The starting design was an 83-residue minibinder that laid two helices along a helix of an H-NS histone family protein from Burkholderiales. All structures and shifts in binding described here came from computation, not experiment.

Target sequence: MAKRTYAQIQKEIDHLQREAQQIRDKEADEVAARIREAIDTYGFTVEDLFGKQAPKRKKSGNTRRAKATPTAKYADGTGNTWSGRGPKPHWFRAALEAGKKAEDLLA

Starting binder sequence: SMREMRIMATVAQIPRWNDKLSRGKANAQRLDAQLAVAEARGPRSRGEQRRLRRDLEVAMDELERLIARLRQAAAEYYRVKAQ

Predicted complex (target, then binder):
Amino acid sequence: MAKRTYAQIQKEIDHLQREAQQIRDKEADEVAARIREAIDTYGFTVEDLFGKQAPKRKKSGNTRRAKATPTAKYADGTGNTWSGRGPKPHWFRAALEAGKKAEDLLA
Amino acid sequence: SMREMRIMATVAQIPRWNDKLSRGKANAQRLDAQLAVAEARGPRSRGEQRRLRRDLEVAMDELERLIARLRQAAAEYYRVKAQ
């Protein structure tokens, strides 16, 4: 097999590591979405997962049905959502690293 | 499903493979830099140059094996995902 130069190997390593990271990020987001769905099914609260925070059982009257999917607590505005339960999604962590607060991401 | 478990197992190994590649890359970078210094000294360092070229070749062969393994894992991932 023809040997590659040091520069060629370096370039391929960088490309491969970027591709591998993209695979991981994509799969992590997909798994997180399934986890959020399961958490919504069981009704875990933010308190259950992160400690006491929000008042609950508010407002009776079910004032208007949030709609068919009122279960997301956080959203990034691009379709990613998180019920607040389970491990933080990659998009949520990235937003915090960018300087946003969890309050800023509340849906 | 067994497909989802295979995908998750592959993805879980990515940080391990990236670490191995990064350490191997750093080792090769060190050897390459040392070789450049030895070459600048000229014929007086000919023995050291030969040794460093051999060590660098060994390091690059190891990197090729790691690259091949990760490529194979990525190809398997895409094949399973496309089903």
């Amino acid at each position: 097999m023809a040997k590659r130069t040091y520069a060629q190997i370096q370039k391929e390593i960088d490309h491969l590591q970027r591709e591998a990271q993209q695979i991981r990020d994509k799969e992590a987001d997909e798994v997180a979405a399934r986890i959020r769905e399961a958490i919504d099914t069981y009704g875990f609260t933010v308190e259950d997962l992160f400690g006491k925070q929000a008042p609950k059982r508010k407002k009776s009257g079910n004032t208007r049905r949030a709609k068919a999917t009122p279960t997301a607590k956080y959203a990034d505005g691009t379709g990613n959502t998180w019920s607040g339960r389970g491990p933080k999604p990659h998009w949520f962590r990235a937003a915090l690293e960018a300087g946003k607060k969890a309050e800023d991401l509340l849906a | 499903s067994m497909r989802e478990m295979r995908i998750m197992a592959t993805v879980a190994q990515i940080p391990r493979w990236n670490d191995k590649l990064s350490r191997g890359k750093a080792n090769a970078q060190r050897l390459d830099a040392q070789l450049a210094v030895a070459e600048a000294r000229g014929p007086r360092s000919r023995g050291e140059q030969r040794r460093l070229r051999r060590d660098l070749e060994v390091a690059m062969d190891e990197l090729e094996r790691l690259i091949a393994r990760l490529r194979q894992a990525a190809a398997e991932y895409y094949r399973v995902k496309a089903q």

The binder's first helix ran from target Glu27 past Arg24 and Gln17 to Tyr6. Its second helix followed a nonpolar stripe formed by target Ile9, Ile13, Leu16, Ala20 and Ile23, with salt bridges along the edge and at both ends. This design was the first reference, and each trial was built on and compared with the reference of the moment.

The first trial combined Asn18→Asp and Ala28→Ile in the binder's first helix, where Asn18 made a backbone hydrogen bond with target Gln17 and Ala28 lay against target Tyr6. The modelled interface deteriorated. Both new residues kept those contacts and Asp18 added hydrogen bonding to Gln17, but binder Asp32 lost touch with Tyr6. The cost of partly burying a charge may have outweighed the gain, although either replacement could have been responsible.

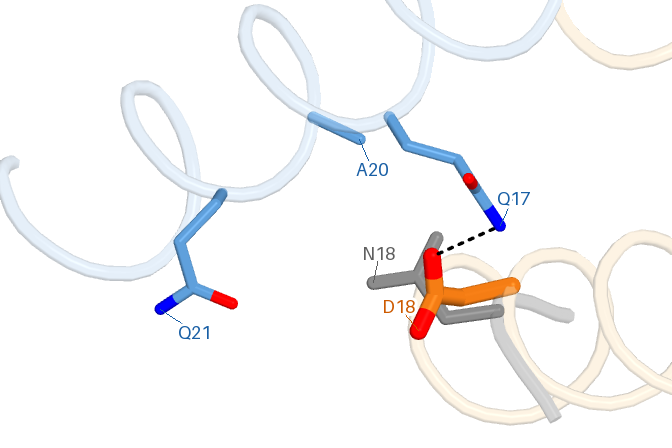
Asn18→Asp beside target Gln17, Ala20 and Gln21, with the old side chain gray, the new one orange and target residues blue. The close-ups each come from a single predicted structure, whose polar contacts are dashed; the discussion ignores those that don't recur across predictions.

In the second helix, Leu63→Phe was paired with Leu70→Met. Binder Leu63 had touched target Ile9 and Ile13, and Leu70 had touched target Leu16 and Ala20. This variant ranked lower. Phe63 kept the same partners, whereas Met70 no longer reached Ala20. Elsewhere, binder Glu4 gained a salt bridge with target Arg34, and binder Pro15 left target Arg24. One or both new shapes probably fitted the stripe less closely than leucine.

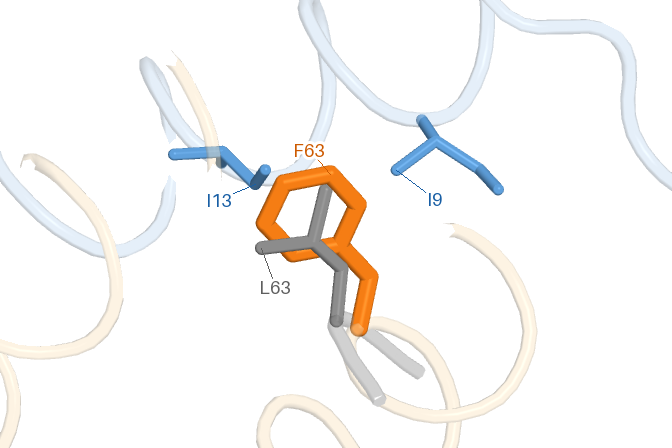
Leu63→Phe with target Ile9 and Ile13.

Next came Ser22→Thr and Ala28→Tyr, at binder positions that respectively hydrogen-bonded to target Gln17 and rested on target Tyr6. The pair was computed to be favorable and became the reference. Thr22 preserved the hydrogen bond, and Tyr28 packed against Tyr6. Binder Leu63 now met Tyr6 and left target Ile13, binder Ile67 gained target Ile9, and binder Asp32 lost Tyr6. A ring plausibly covered the target's tyrosine better than a methyl group, but neither replacement was tested alone.

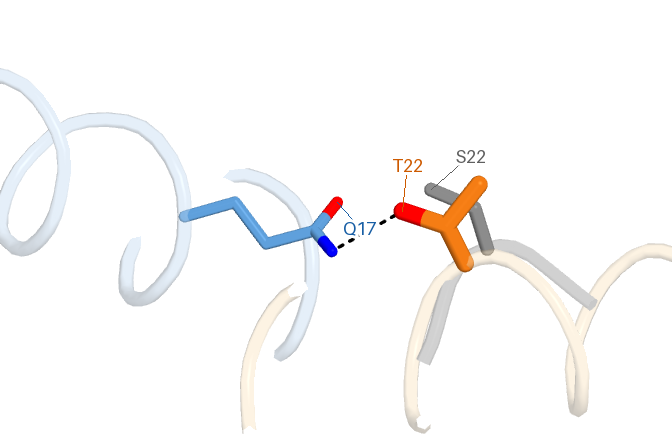
Ser22→Thr with target Gln17.

Glu64→Leu and Arg71→Lys altered the charged edge of the second helix. Binder Glu64 had formed a salt bridge with target Arg4 and touched Ile9, while Arg71 paired with target Glu12 but lay near the like charge of Arg4. The ranking hardly moved, so the reference stayed. Leu64 kept only the Ile9 contact, and Lys71 held Glu12 while touching target Leu16. Relief of repulsion may have offset the lost bridge and some lost packing by binder Ile67.

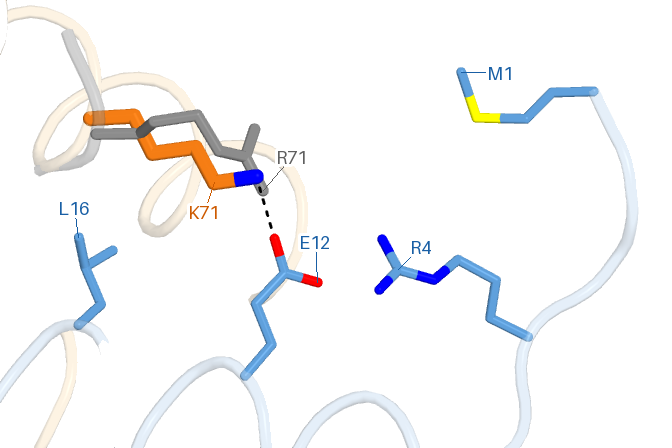
Arg71→Lys among target Met1, Arg4, Glu12 and Leu16.

Leu63→Ile and Arg71→Val then replaced the binder leucine lying on target Tyr6 and the arginine paired with target Glu12. Together they were predicted to be strongly deleterious. Ile63 still touched Tyr6 and Val71 met target Leu16, but the salt bridge vanished, and binder Glu64 and Ile67 both lost packing on target Ile9. The missing charge may have mattered, as may the addition of two β-branched side chains, which tend to suit helices less well.

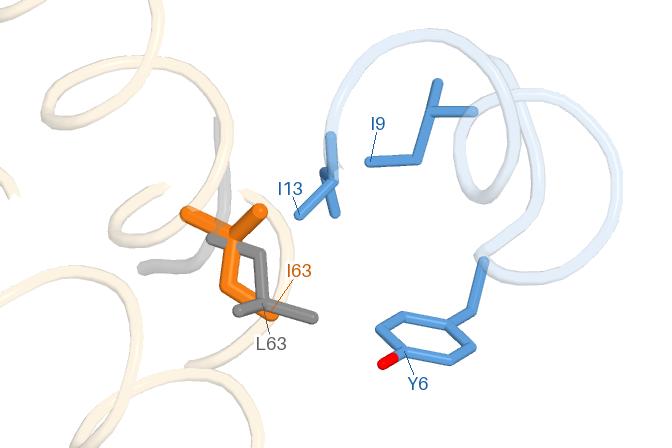
Leu63→Ile with target Tyr6, Ile9 and Ile13.

Lys25→Arg was tried alone in the first helix, where the lysine touched target Ile13, paired with Asp14 and hydrogen-bonded to Gln17. The replacement was predicted to be neutral and was not kept. Arginine retained the packing and the salt bridge without the hydrogen bond, suggesting that either long, positive side chain could serve.

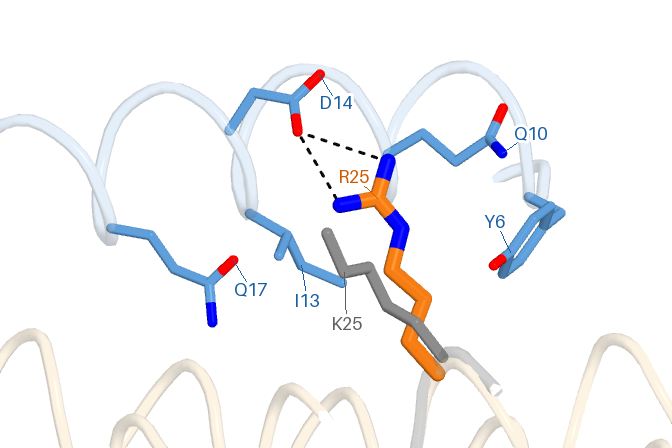
Lys25→Arg with target Tyr6, Gln10, Ile13, Asp14 and Gln17.

Tyr28→Phe and Leu63→Ala changed binder residues that approached target Tyr6 from different helices. The design ranked far lower, and its placement on the target was too uncertain for contacts to be read. Shortening the leucine may have left a hollow beside Tyr6 or loosened the binder's own fold, though a role for the lost hydroxyl of Tyr28 could not be excluded.

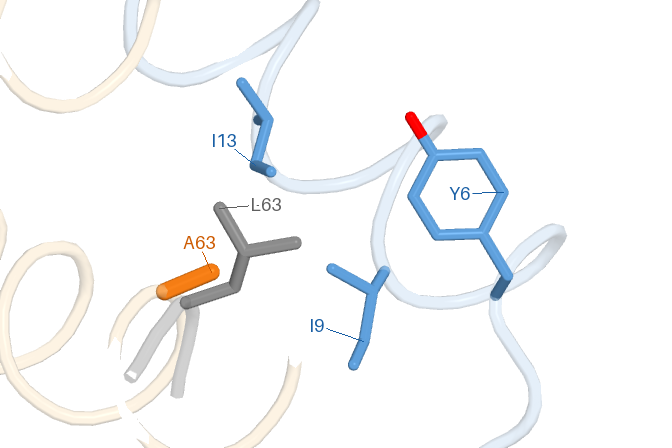
Leu63→Ala, laid onto the reference's pose, with target Tyr6, Ile9 and Ile13.

Another trial joined Gln29→Ser to Arg71→Lys. Binder Gln29 only grazed target Tyr6 and Gln10, whereas Arg71 bridged to target Glu12. The modelled interface was about as good as before, and neither replacement was adopted. Ser29 remained marginal, and Lys71 again kept the bridge and touched target Leu16. A positive charge there seemed to matter more than which residue supplied it.

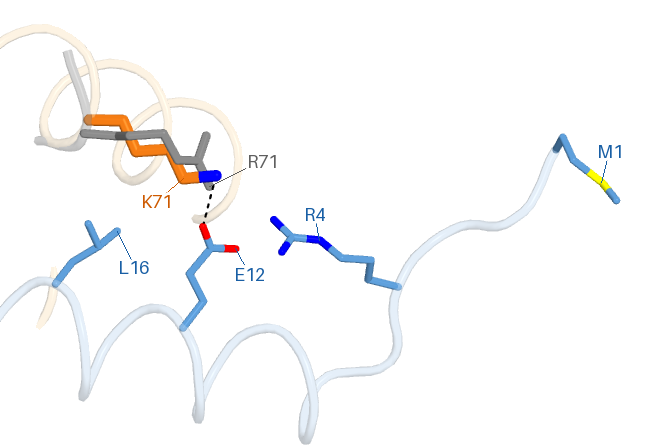
Arg71→Lys with target Met1, Arg4, Glu12 and Leu16.

Near the end of the second helix, Tyr77→Lys replaced a ring that lay across target Ile23 and Glu27 and hydrogen-bonded to the latter. This was computed to be highly unfavorable, and no reliable bound arrangement emerged. Lysine could in principle pair with the glutamate, but a flexible, charged chain apparently could not stand in for the broad ring and its hydroxyl.

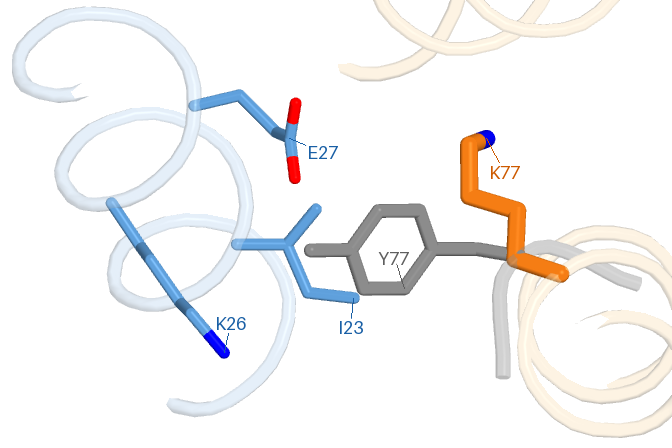
Tyr77→Lys, laid onto the reference's pose, with target Ile23, Lys26 and Glu27.

One turn earlier, Ala74→Ile enlarged a binder residue that scarcely reached target Glu19 and Ile23. The modelled interface improved, making this the new reference. Ile74 packed against both residues, probably filling space that alanine had left open. The gain came even though binder Lys81 moved near the like charge of target Lys26 and binder Pro15 lost contact with target Arg24.

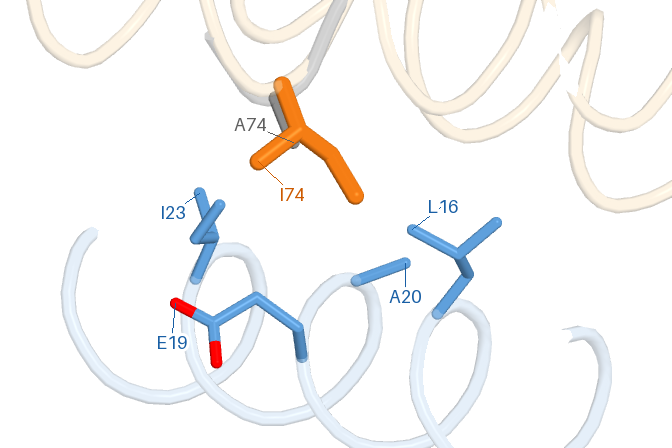
Ala74→Ile with target Leu16, Glu19, Ala20 and Ile23.

Met60→Leu shortened a binder side chain that spanned target Thr5, Tyr6 and Ile9. The variant ranked level with the reference and was set aside. Leu60 touched only Tyr6, while binder Pro15 regained target Arg24. Nonpolar cover for Tyr6 may have been the main contribution of position 60.

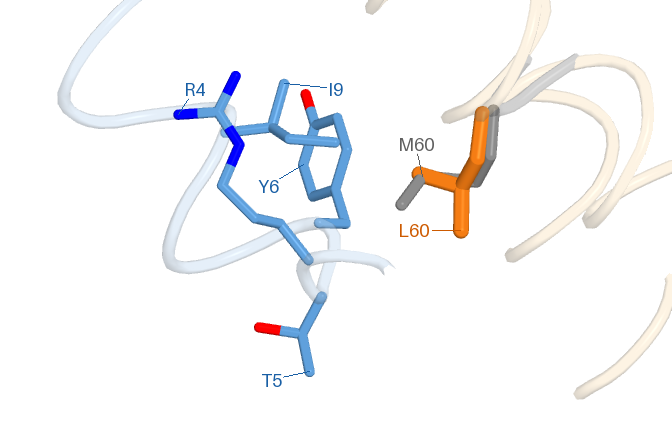
Met60→Leu with target Arg4, Thr5, Tyr6 and Ile9.

Lys25→Arg was then applied to the reference carrying Ile74, in which the lysine's steady contact was a salt bridge with target Asp14. No appreciable change was computed, and lysine stayed. Arginine kept the bridge, hydrogen-bonded to target Tyr6 and leaned on Tyr6 and Ile13. The richer contacts did not explain the unchanged ranking.

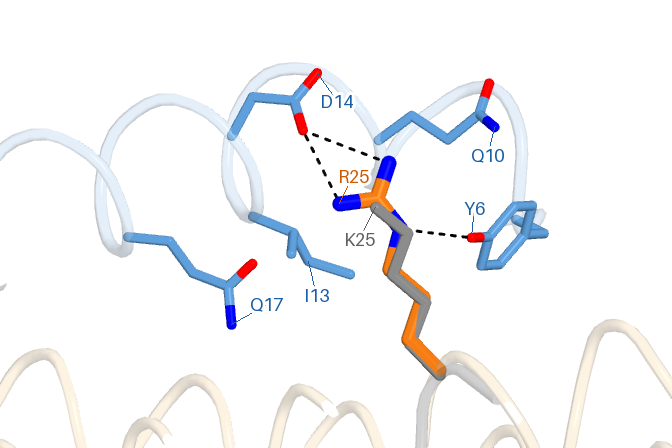
Lys25→Arg among target Tyr6, Gln10, Ile13, Asp14 and Gln17.

Ile14→Met changed a first-helix residue seated on target Ala20 and Ile23. Its predicted effect was neutral, so it was not carried forward. Methionine covered the same patch while neighboring contacts shifted, with binder Asn18 and Leu21 losing interactions with target Gln17 and binder Leu70 coming against it. The patch appeared to accept either nonpolar shape.

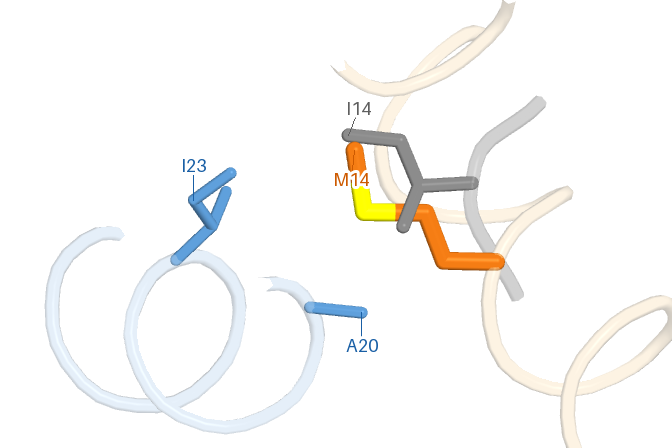
Ile14→Met with target Ala20 and Ile23.

Asp61→Trp put a large ring in place of a binder carboxylate paired with Lys3 in the target's N-terminal loop. The design ranked about the same, leaving the reference in place. Trp61 lay against target Met1, and binder Met60 and Ile67 lost some packing. The new nonpolar contact may have roughly repaid these losses and the missing salt bridge.

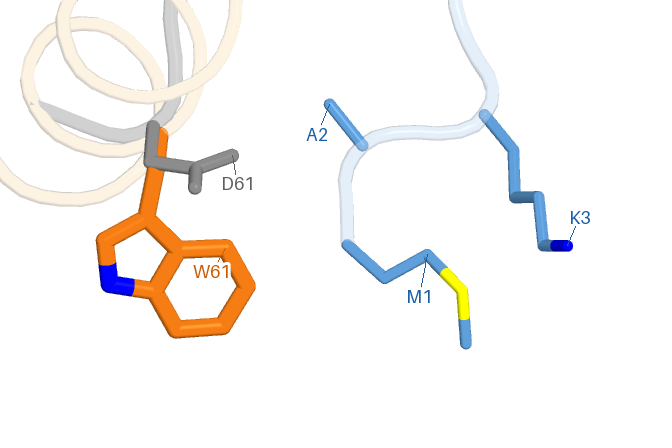
Asp61→Trp with target Met1, Ala2 and Lys3.

Met60→Asp was combined with Arg71→Ile. Binder Met60 had covered target Thr5, Tyr6 and Ile9, and Arg71 had paired with target Glu12 while touching Leu16. The combination was computed to be unfavorable. Asp60 traded its packing for a salt bridge with target Lys3, and Ile71 kept only Leu16. Uncovering Tyr6 and abandoning Glu12 were both plausible costs, since the tolerated replacements at these positions had preserved those contacts.

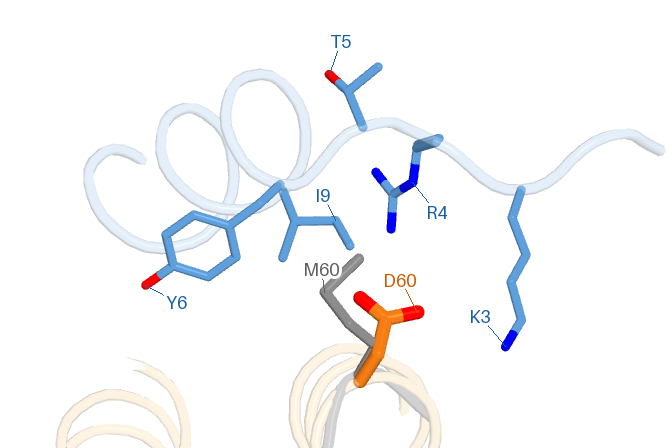
Met60→Asp with target Lys3, Arg4, Thr5, Tyr6 and Ile9.

Asp61→Ser and Ile67→Met involved the binder's partner for target Lys3 and a central residue nestled among target Ile9, Glu12, Ile13 and Leu16. The modelled interface neither improved nor deteriorated appreciably, and the reference stood. Ser61 made no lasting contact with the target, while Met67 kept all of isoleucine's partners. As with tryptophan at position 61, the bridge to Lys3 appeared dispensable.

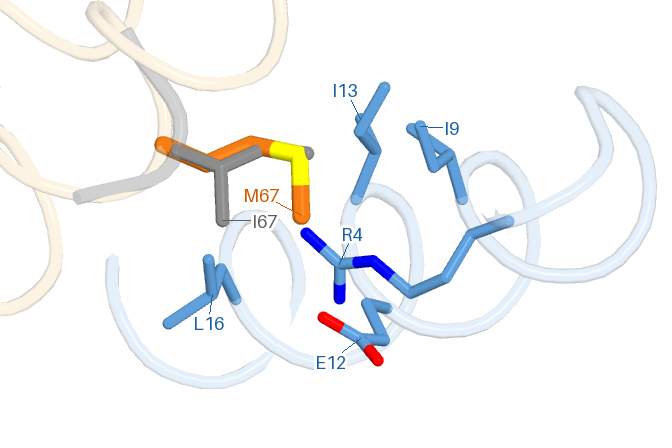
Ile67→Met with target Arg4, Ile9, Glu12, Ile13 and Leu16.

Pro15→Ile was tried with Ile67→Val. Binder Pro15 had no steady target contact in the reference, while Ile67 sat among target Ile9, Glu12, Ile13 and Leu16. The pair was predicted to be beneficial and became the reference. Ile15 rested against target Arg24 and the smaller Val67 kept the same partners, although binder Met60 left target Thr5. Removing proline may have steadied the first helix while adding contact with the arginine's hydrocarbon stem, but valine's share could not be separated.

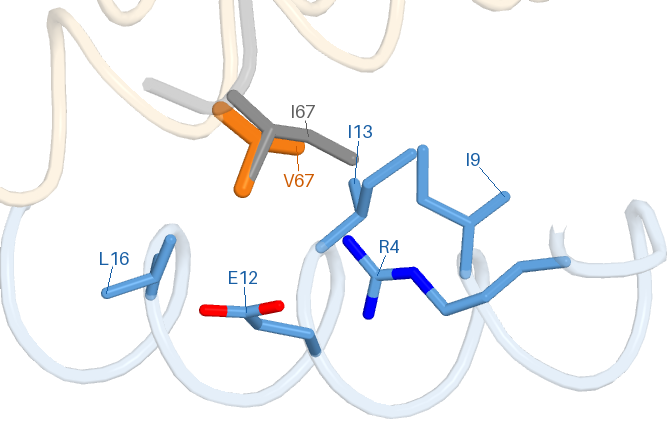
Ile67→Val with target Arg4, Ile9, Glu12, Ile13 and Leu16.

Lys25→Arg and Met60→Leu were then made together. Binder Lys25 now touched target Tyr6 and hydrogen-bonded to Gln17, and Met60 lay on target Tyr6 and Ile9. The result ranked alongside the reference and was not retained. Arg25 hydrogen-bonded to Tyr6, touched target Gln10 and Ile13 and paired with Asp14, while Leu60 met target Lys3 and Tyr6. Preserving each position's chemical character seemed to be enough, as it had been for each replacement alone.

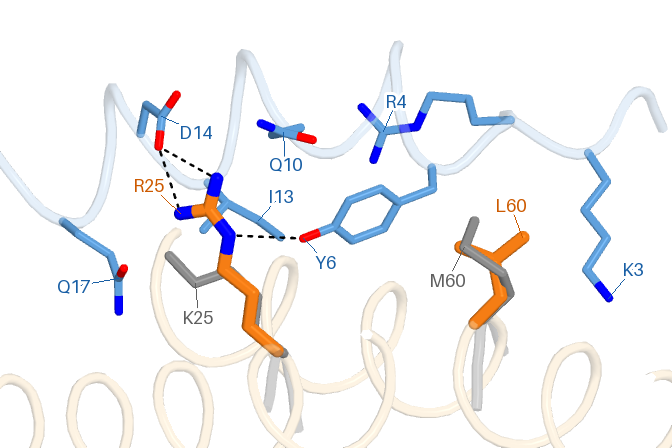
Lys25→Arg and Met60→Leu with target Lys3, Arg4, Tyr6, Gln10, Ile13, Asp14 and Gln17.

The best design overall carried Pro15→Ile, Ser22→Thr, Ala28→Tyr, Ile67→Val and Ala74→Ile. It ranked far higher than the starting design, and its interface was predicted with confidence.

Final binder sequence: SMREMRIMATVAQIIRWNDKLTRGKANYQRLDAQLAVAEARGPRSRGEQRRLRRDLEVAMDELERLVARLRQAIAEYYRVKAQ

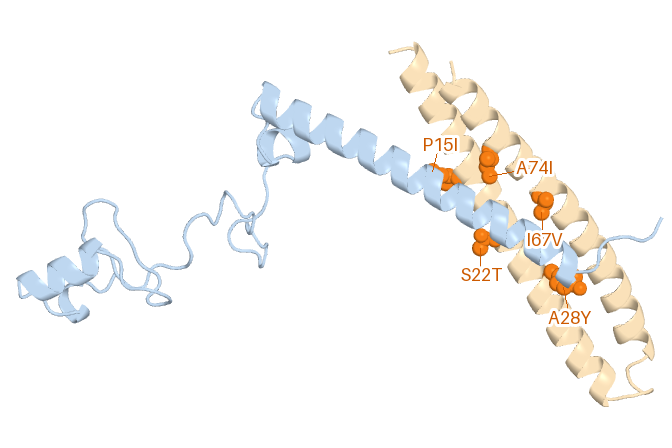
The final complex, with the target pale blue, the binder pale orange and side chains that differ from the start as orange spheres.

Against this target, the predictions favored nonpolar cover from target Tyr6 to Ile23, supplied by binder positions 14, 21, 60, 63, 67, 70 and 74. The clearest single preferences were isoleucine over alanine at 74 and tyrosine over lysine at 77, both beside target Ile23. Binder Thr22 with Tyr28, and Ile15 with Val67, were favored as pairs. Around this core, the best model placed neutral polar residues at 18 and 22 against target Gln17, and a positive residue at 71 against target Glu12.

The predictions left room for lysine or arginine at binder positions 25 and 71, similar nonpolar residues at 14 and 60, and quite different residues at 61. They disfavored every design that replaced binder Leu63, made position 71 nonpolar or put aspartate at 18 or 60, although each of those changes came with a second replacement.